Biochemist: How does a nanobody grip a surface that mixes exposed nonpolar side chains with charged ones, when burying a charge means stripping away its water? The target is ribosome-binding factor A from a candidate division Zixibacteria bacterium.

Target sequence: MKNFNRTDRVKAQMIRDISEYFDTELADKIKGMVTITYVKLSKDLRYASVYFSYLGEEVNRESVYSFMDRHKNNVRAYLGKVMKIRHIPEIIFKFDPSIEEGIRIEQLLHEINNDKRE

Starting nanobody: EVQLVESGGGLVQPGGSLRLSCAASGVVYHFSRYGWFRQAPGKGREFVATHAGRSSGGRTNYADSVKGRFTISRDNAGNSVYLQMNSLRAEDTAVYYCLFVVISDNGGQPFAFYWGQGTQVTVSS

Co-folded model of the target and the binder:
Amino acid sequence: MKNFNRTDRVKAQMIRDISEYFDTELADKIKGMVTITYVKLSKDLRYASVYFSYLGEEVNRESVYSFMDRHKNNVRAYLGKVMKIRHIPEIIFKFDPSIEEGIRIEQLLHEINNDKRE
Amino acid sequence: EVQLVESGGGLVQPGGSLRLSCAASGVVYHFSRYGWFRQAPGKGREFVATHAGRSSGGRTNYADSVKGRFTISRDNAGNSVYLQMNSLRAEDTAVYYCLFVVISDNGGQPFAFYWGQGTQVTVSS
Repeated sequence: MKNFNRTDRVKAQMIRDISEYFDTELADKIKGMVTITYVKLSKDLRYASVYFSYLGEEVNRESVYSFMDRHKNNVRAYLGKVMKIRHIPEIIFKFDPSIEEGIRIEQLLHEINNDKRE
Repeated sequence: EVQLVESGGGLVQPGGSLRLSCAASGVVYHFSRYGWFRQAPGKGREFVATHAGRSSGGRTNYADSVKGRFTISRDNAGNSVYLQMNSLRAEDTAVYYCLFVVISDNGGQPFAFYWGQGTQVTVSS
């Protein structure tokens, strides 16, 4: 089938490369677990919203966000080295609200069952 | 559908040991992220031990309060994750939950986070 959807391929590659950088360079500096979940690209391709989940103590959420934000330029520089695209978007890290806490897992299971019901 | 079942909790005296197990009941295609969290009465969920990474070079991380006493491990053949808890203290009393994370290789959505139902650990004389 045609591999015409370049935007989807770029998003997938960004998730893989950002996750690899984080897991090898940054993950042991977080009290908890951070997972890169998806990427949204702006229409002009100047910005990438990189969504992540944080599983850990609530008191650490703000410091984890600050940590991610402080490293966004290092992440972008890494992407420039490993991705073969003309322009690397600026990175904006955002919490992914759909994958937090144990109570949230029950909500996700409920939503999945509703989707299967059609 | 993947379900996780924790076992191995119980009542133990201070200084004792317990080994928690978390078995997946289903096909876990490929997971590189797993861990243990705990929740004590009146407190929020606390990170205990995690492993993250897509390769054998992934990183294991421990909460400061358990480092040197707890060890996370995995049995690849059985889709099981373990937490060995030594030198237990009263403050380790909590419900312990295991976590498996499955990440789509194609970068699409959704990710799947699988939590166990929890197993009680009580450290008391």

Structural biologist: The structures and binding effects here are all computed, not measured. Numbering is sequential along each chain. The starting design is the template until a candidate beats it.

Biochemist: Do Thr50 to Asp, Phe111 to Met and Phe113 to Val make a better binder?

Structural biologist: No, a worse one, by prediction. The pose shifts. Asp50 puts a charge against the target's nonpolar Met33. In CDR3, Met111 loses target Thr35, and Val113 loses Thr35 and Leu55. Any of these could contribute.

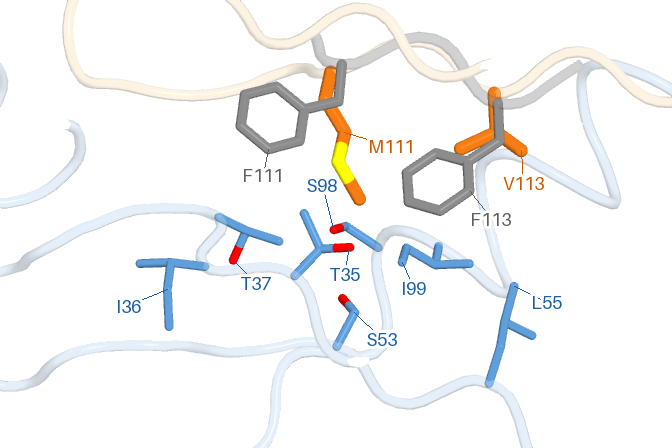
Phe111 to Met and Phe113 to Val near target Thr35, Leu55 and Ile99, with old side chains gray, new ones orange and target residues blue. Each close-up shows one of several predicted models, with close polar atoms joined by dashes; some don't hold up in repeat predictions, and the text doesn't count them.

Biochemist: How does the candidate with Arg33 to Phe, Gly53 to Lys and Phe113 to Gly bind?

Structural biologist: Far more weakly, the prediction says, with no reliable pose. In the template, CDR1's Arg33 forms a salt bridge with target Asp23 and hydrogen-bonds to Val34's backbone. Phenylalanine can do neither, and Gly113 has no side chain to pack.

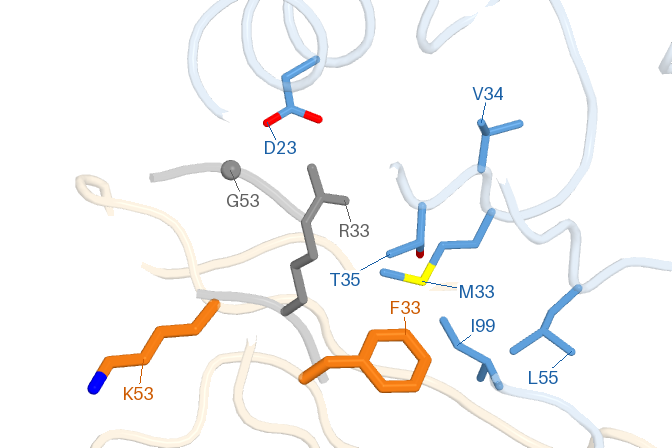
Arg33 to Phe and Gly53 to Lys near target Asp23, Met33 and Val34.

Biochemist: Do Arg59 to Ala and Asp105 to Gly leave binding unchanged?

Structural biologist: Yes, essentially, as modelled. CDR2's Arg59 gives up its salt bridge with target Asp28, though alanine still packs there. Gly105 gains a backbone hydrogen bond to target Arg16, which may compensate.

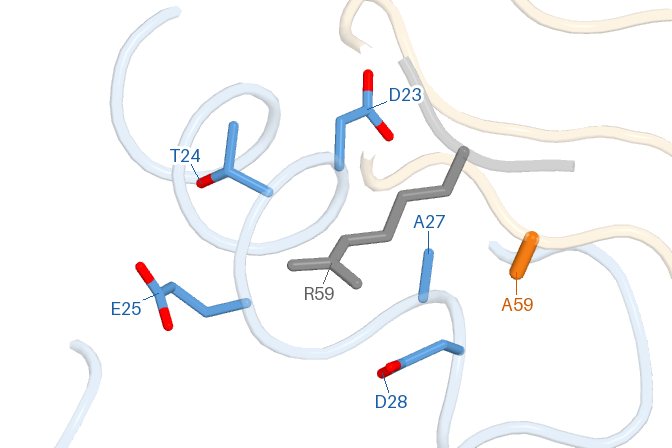
Arg59 to Ala near target Thr24, Ala27 and Asp28.

Biochemist: Tyr34 to Phe with Leu99 to Tyr: keep or toss?

Structural biologist: Toss; predicted binding worsens sharply, and no credible pose emerges. In the template, Tyr34 only grazes target Met33, while Leu99 rests against it. A bulky, polar-tipped ring may not fit in leucine's place.

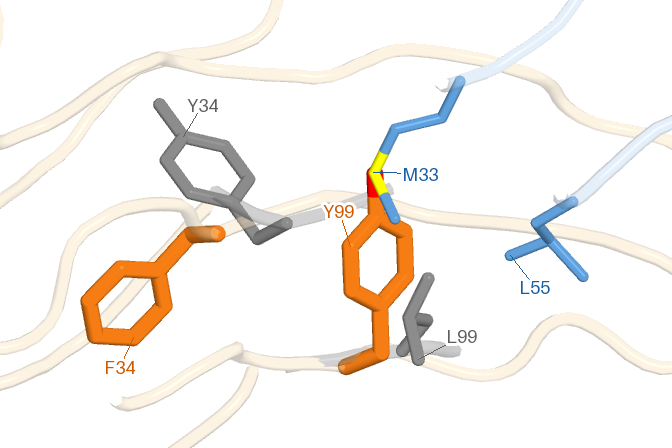
Leu99 to Tyr and Tyr34 to Phe near target Met33 and Leu55.

Biochemist: How would you classify Tyr34 to Phe, Gly53 to Arg and Gln109 to Ala?

Structural biologist: Computed binding is about unchanged. Arg53 forms salt bridges with target Glu20 and Asp23 in a shifted pose, without net benefit, and Ala109 loses a faint touch on Thr37. Phe34 is tolerated here, which implicates Tyr99 in the previous candidate.

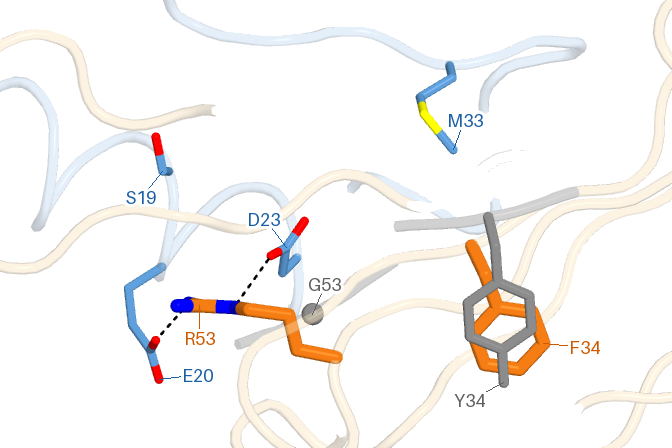
Gly53 to Arg and Tyr34 to Phe near target Glu20, Asp23 and Met33.

Biochemist: Which binds more strongly, the template or Arg33 to Pro with Phe113 to Leu?

Structural biologist: The template, by a wide predicted margin; the candidate finds no dependable pose. Proline cannot reproduce arginine's bonds to target Asp23 and Val34, and leucine offers less surface than phenylalanine.

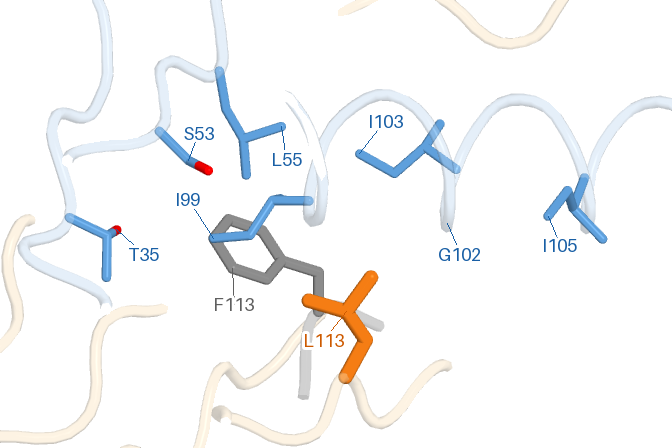
Phe113 to Leu near target Thr35, Leu55 and Ile99.

Biochemist: Do Arg59 to Tyr and Asn106 to Arg improve the binder?

Structural biologist: No, it is predicted to be much the same. The pose shifts, Tyr59 packs against target Ala27 and Asp28, and Arg106 sits near the like-charged target Arg16. Again, the salt bridge to Asp28 looks dispensable.

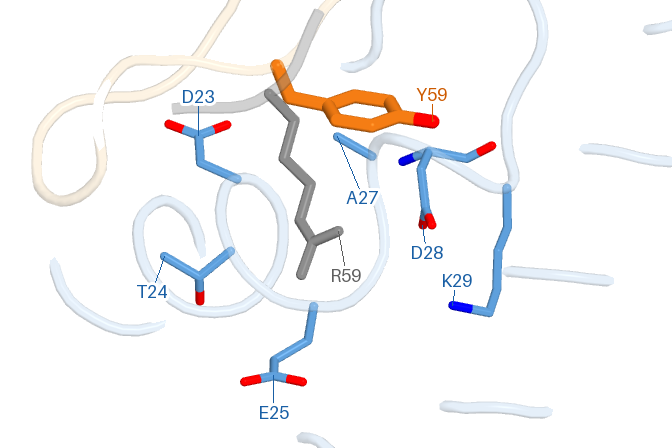
Arg59 to Tyr near target Thr24, Ala27 and Asp28.

Biochemist: Describe binding with Arg33 to Lys and Gln109 to Val.

Structural biologist: It is modelled as tighter, so this becomes the template. Lysine preserves arginine's contacts with target Asp23, Met33 and Val34, while Val109 makes no lasting contact. Binder Ser55 gains a hydrogen bond to target Glu20, but the contacts don't clearly explain the improvement.

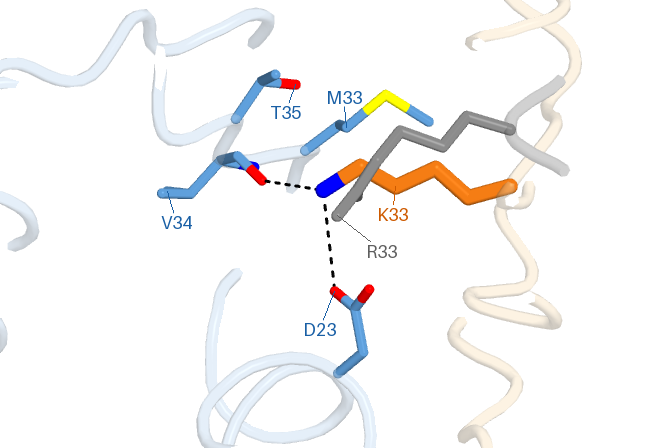
Arg33 to Lys near target Asp23, Met33 and Val34.

Biochemist: Is binding unchanged by Arg54 to Ile, Pro110 to Arg and Phe111 to Ala?

Structural biologist: No, predicted binding goes up, and all three enter the template. Pro110 only brushed target Thr37; arginine lies against Tyr38, pairs with Asp96 and hydrogen-bonds to Ser98. Ala111 keeps the packing on target Thr37 and adds a backbone-to-backbone hydrogen bond, perhaps because a small residue lets the chains approach. Ile54 loses only marginal contacts.

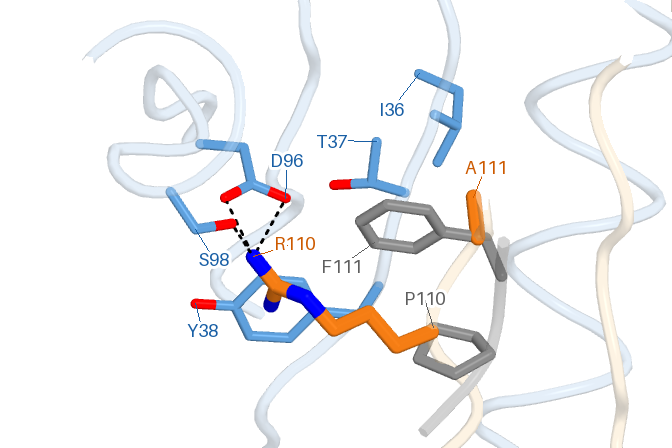
Pro110 to Arg and Phe111 to Ala near target Thr37, Tyr38 and Asp96, with the old binder overlaid on the new pose.

Biochemist: Keep or toss Gly107 to Ser with Phe113 to Tyr?

Structural biologist: Toss; computed binding worsens. Ser107, like glycine, just skims target Asp8. Tyr113 hydrogen-bonds to target Thr35 and Ser53 but loses Thr37 as the pose shifts. Those bonds may not repay dehydrating the hydroxyl.

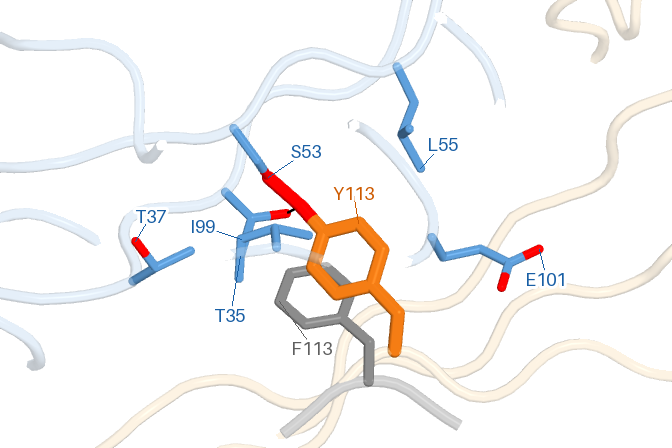
Phe113 to Tyr near target Thr35, Thr37 and Ser53.

Biochemist: Is binding increased, decreased or unchanged by Lys33 to Asn and Phe113 to Leu?

Structural biologist: Decreased, in the prediction. The short, neutral Asn33 swaps the salt bridge with target Asp23 for a hydrogen bond and loses Val34's backbone. Leu113 keeps target Ile99 but loses Thr35, Thr37 and Leu55.

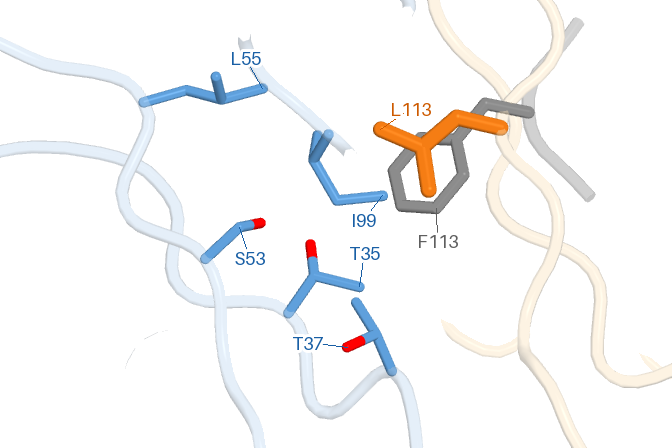
Phe113 to Leu near target Thr35, Thr37, Leu55 and Ile99.

Biochemist: Rank Val101 to Ile with Arg110 to Tyr against the template.

Structural biologist: The template is predicted to bind more strongly. In a shifted pose, Ile101 packs against target Thr35, but Tyr110 loses Tyr38, Asp96 and Ser98. A ring apparently cannot replace arginine's reach and charge.

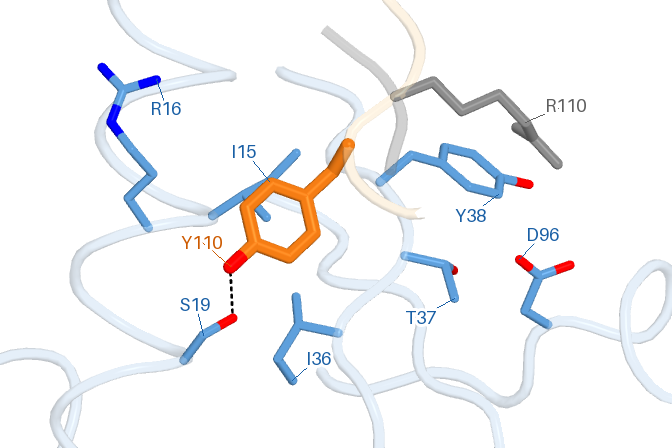
Arg110 to Tyr near target Thr37, Tyr38 and Asp96.

Biochemist: Do Gly107 to Tyr and Phe113 to Tyr give a better binder?

Structural biologist: No, a worse one, as computed. Tyr107 packs against target Arg9. Tyr113 makes the same hydrogen bonds as before but packs only on target Leu55, and Ala111 loses its backbone bond. Both Tyr113 candidates fall behind, although both also replace Gly107.

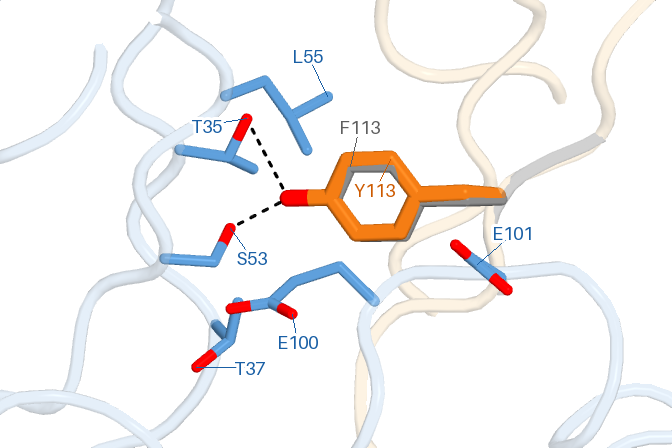
Phe113 to Tyr near target Thr35, Ser53 and Leu55, with the old binder overlaid on the new pose.

Biochemist: How does Arg59 to Asn with Arg110 to His compare?

Structural biologist: It is expected to bind more weakly. Asn59 keeps a hydrogen bond to target Thr24's backbone and adds one to Asp23's. His110 loses target Tyr38, Asp96 and Ser98. Since position 59 tolerates other mutations, I suspect the histidine.

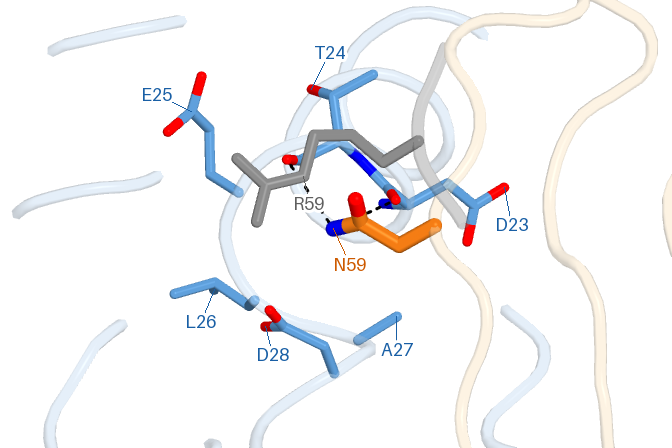
Arg59 to Asn near target Asp23, Thr24 and Asp28.

Biochemist: Do Ser55 to Asn and Ser56 to Tyr leave binding as it is?

Structural biologist: No, modelled binding rises, giving a new template. The pose shifts, and Asn55 loses serine's hydrogen bond to target Glu20. But where CDR2's Ser56 had no stable contact, tyrosine lies against Arg16 and Ser19 on a target helix. That added packing plausibly outweighs the loss.

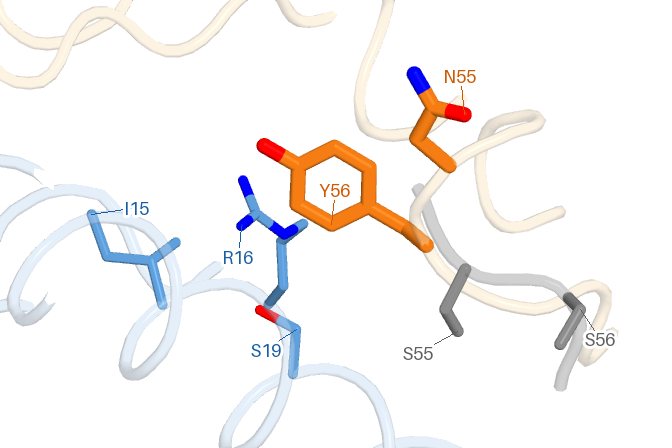
Ser56 to Tyr and Ser55 to Asn near target Arg16 and Ser19, with the old binder overlaid on the new pose.

Biochemist: Phe31 to Asp, Ala52 to Ser and Ser104 to Val: keep or toss?

Structural biologist: Either; predicted binding hardly moves, so the template stays. Ser52 sits closer against target Asp23, while positions 31 and 104 have no persistent contact before or after.

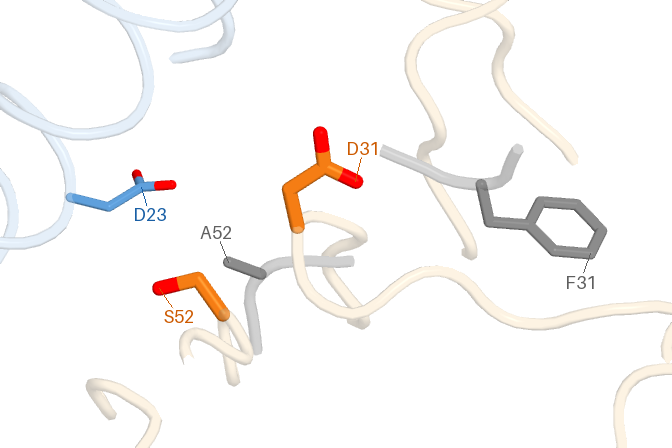
Ala52 to Ser and Phe31 to Asp, with target Asp23.

Biochemist: Which design comes out best?

Structural biologist: The one carrying Lys33, Ile54, Asn55, Tyr56, Val109, Arg110 and Ala111. Its predicted binding is far better than the start's, with moderate confidence in the interface.

Final nanobody: EVQLVESGGGLVQPGGSLRLSCAASGVVYHFSKYGWFRQAPGKGREFVATHAGINYGGRTNYADSVKGRFTISRDNAGNSVYLQMNSLRAEDTAVYYCLFVVISDNGGVRAAFYWGQGTQVTVSS

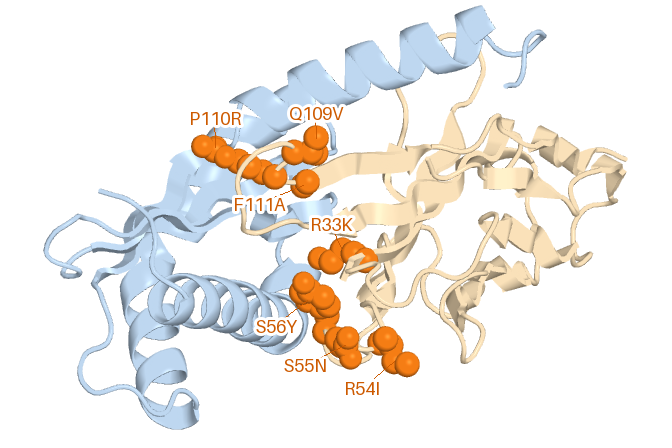
The final complex, target pale blue and binder pale orange, with side chains that differ from the start as orange spheres.

Biochemist: So what does this target want?

Structural biologist: No mutation appears alone, so each preference is an inference. The predictions favor a nonpolar core: binder Phe37, Phe47, Thr50 and Leu99 around target Met33, and Phe113 across target Thr35, Thr37, Leu55 and Ile99. They favor a long cation at binder position 33, with lysine reaching target Asp23 and Val34's backbone.

At the edges, they favor an aromatic at 56, a small residue at 111 and arginine at 110, though the final model retains only that arginine's packing on target Tyr38. Position 59 is permissive, and extra salt bridges from 53 bring no evident gain. They argue against shrinking Phe113 or giving it a hydroxyl, removing the positive charge at 33 or 110, and putting tyrosine at 99.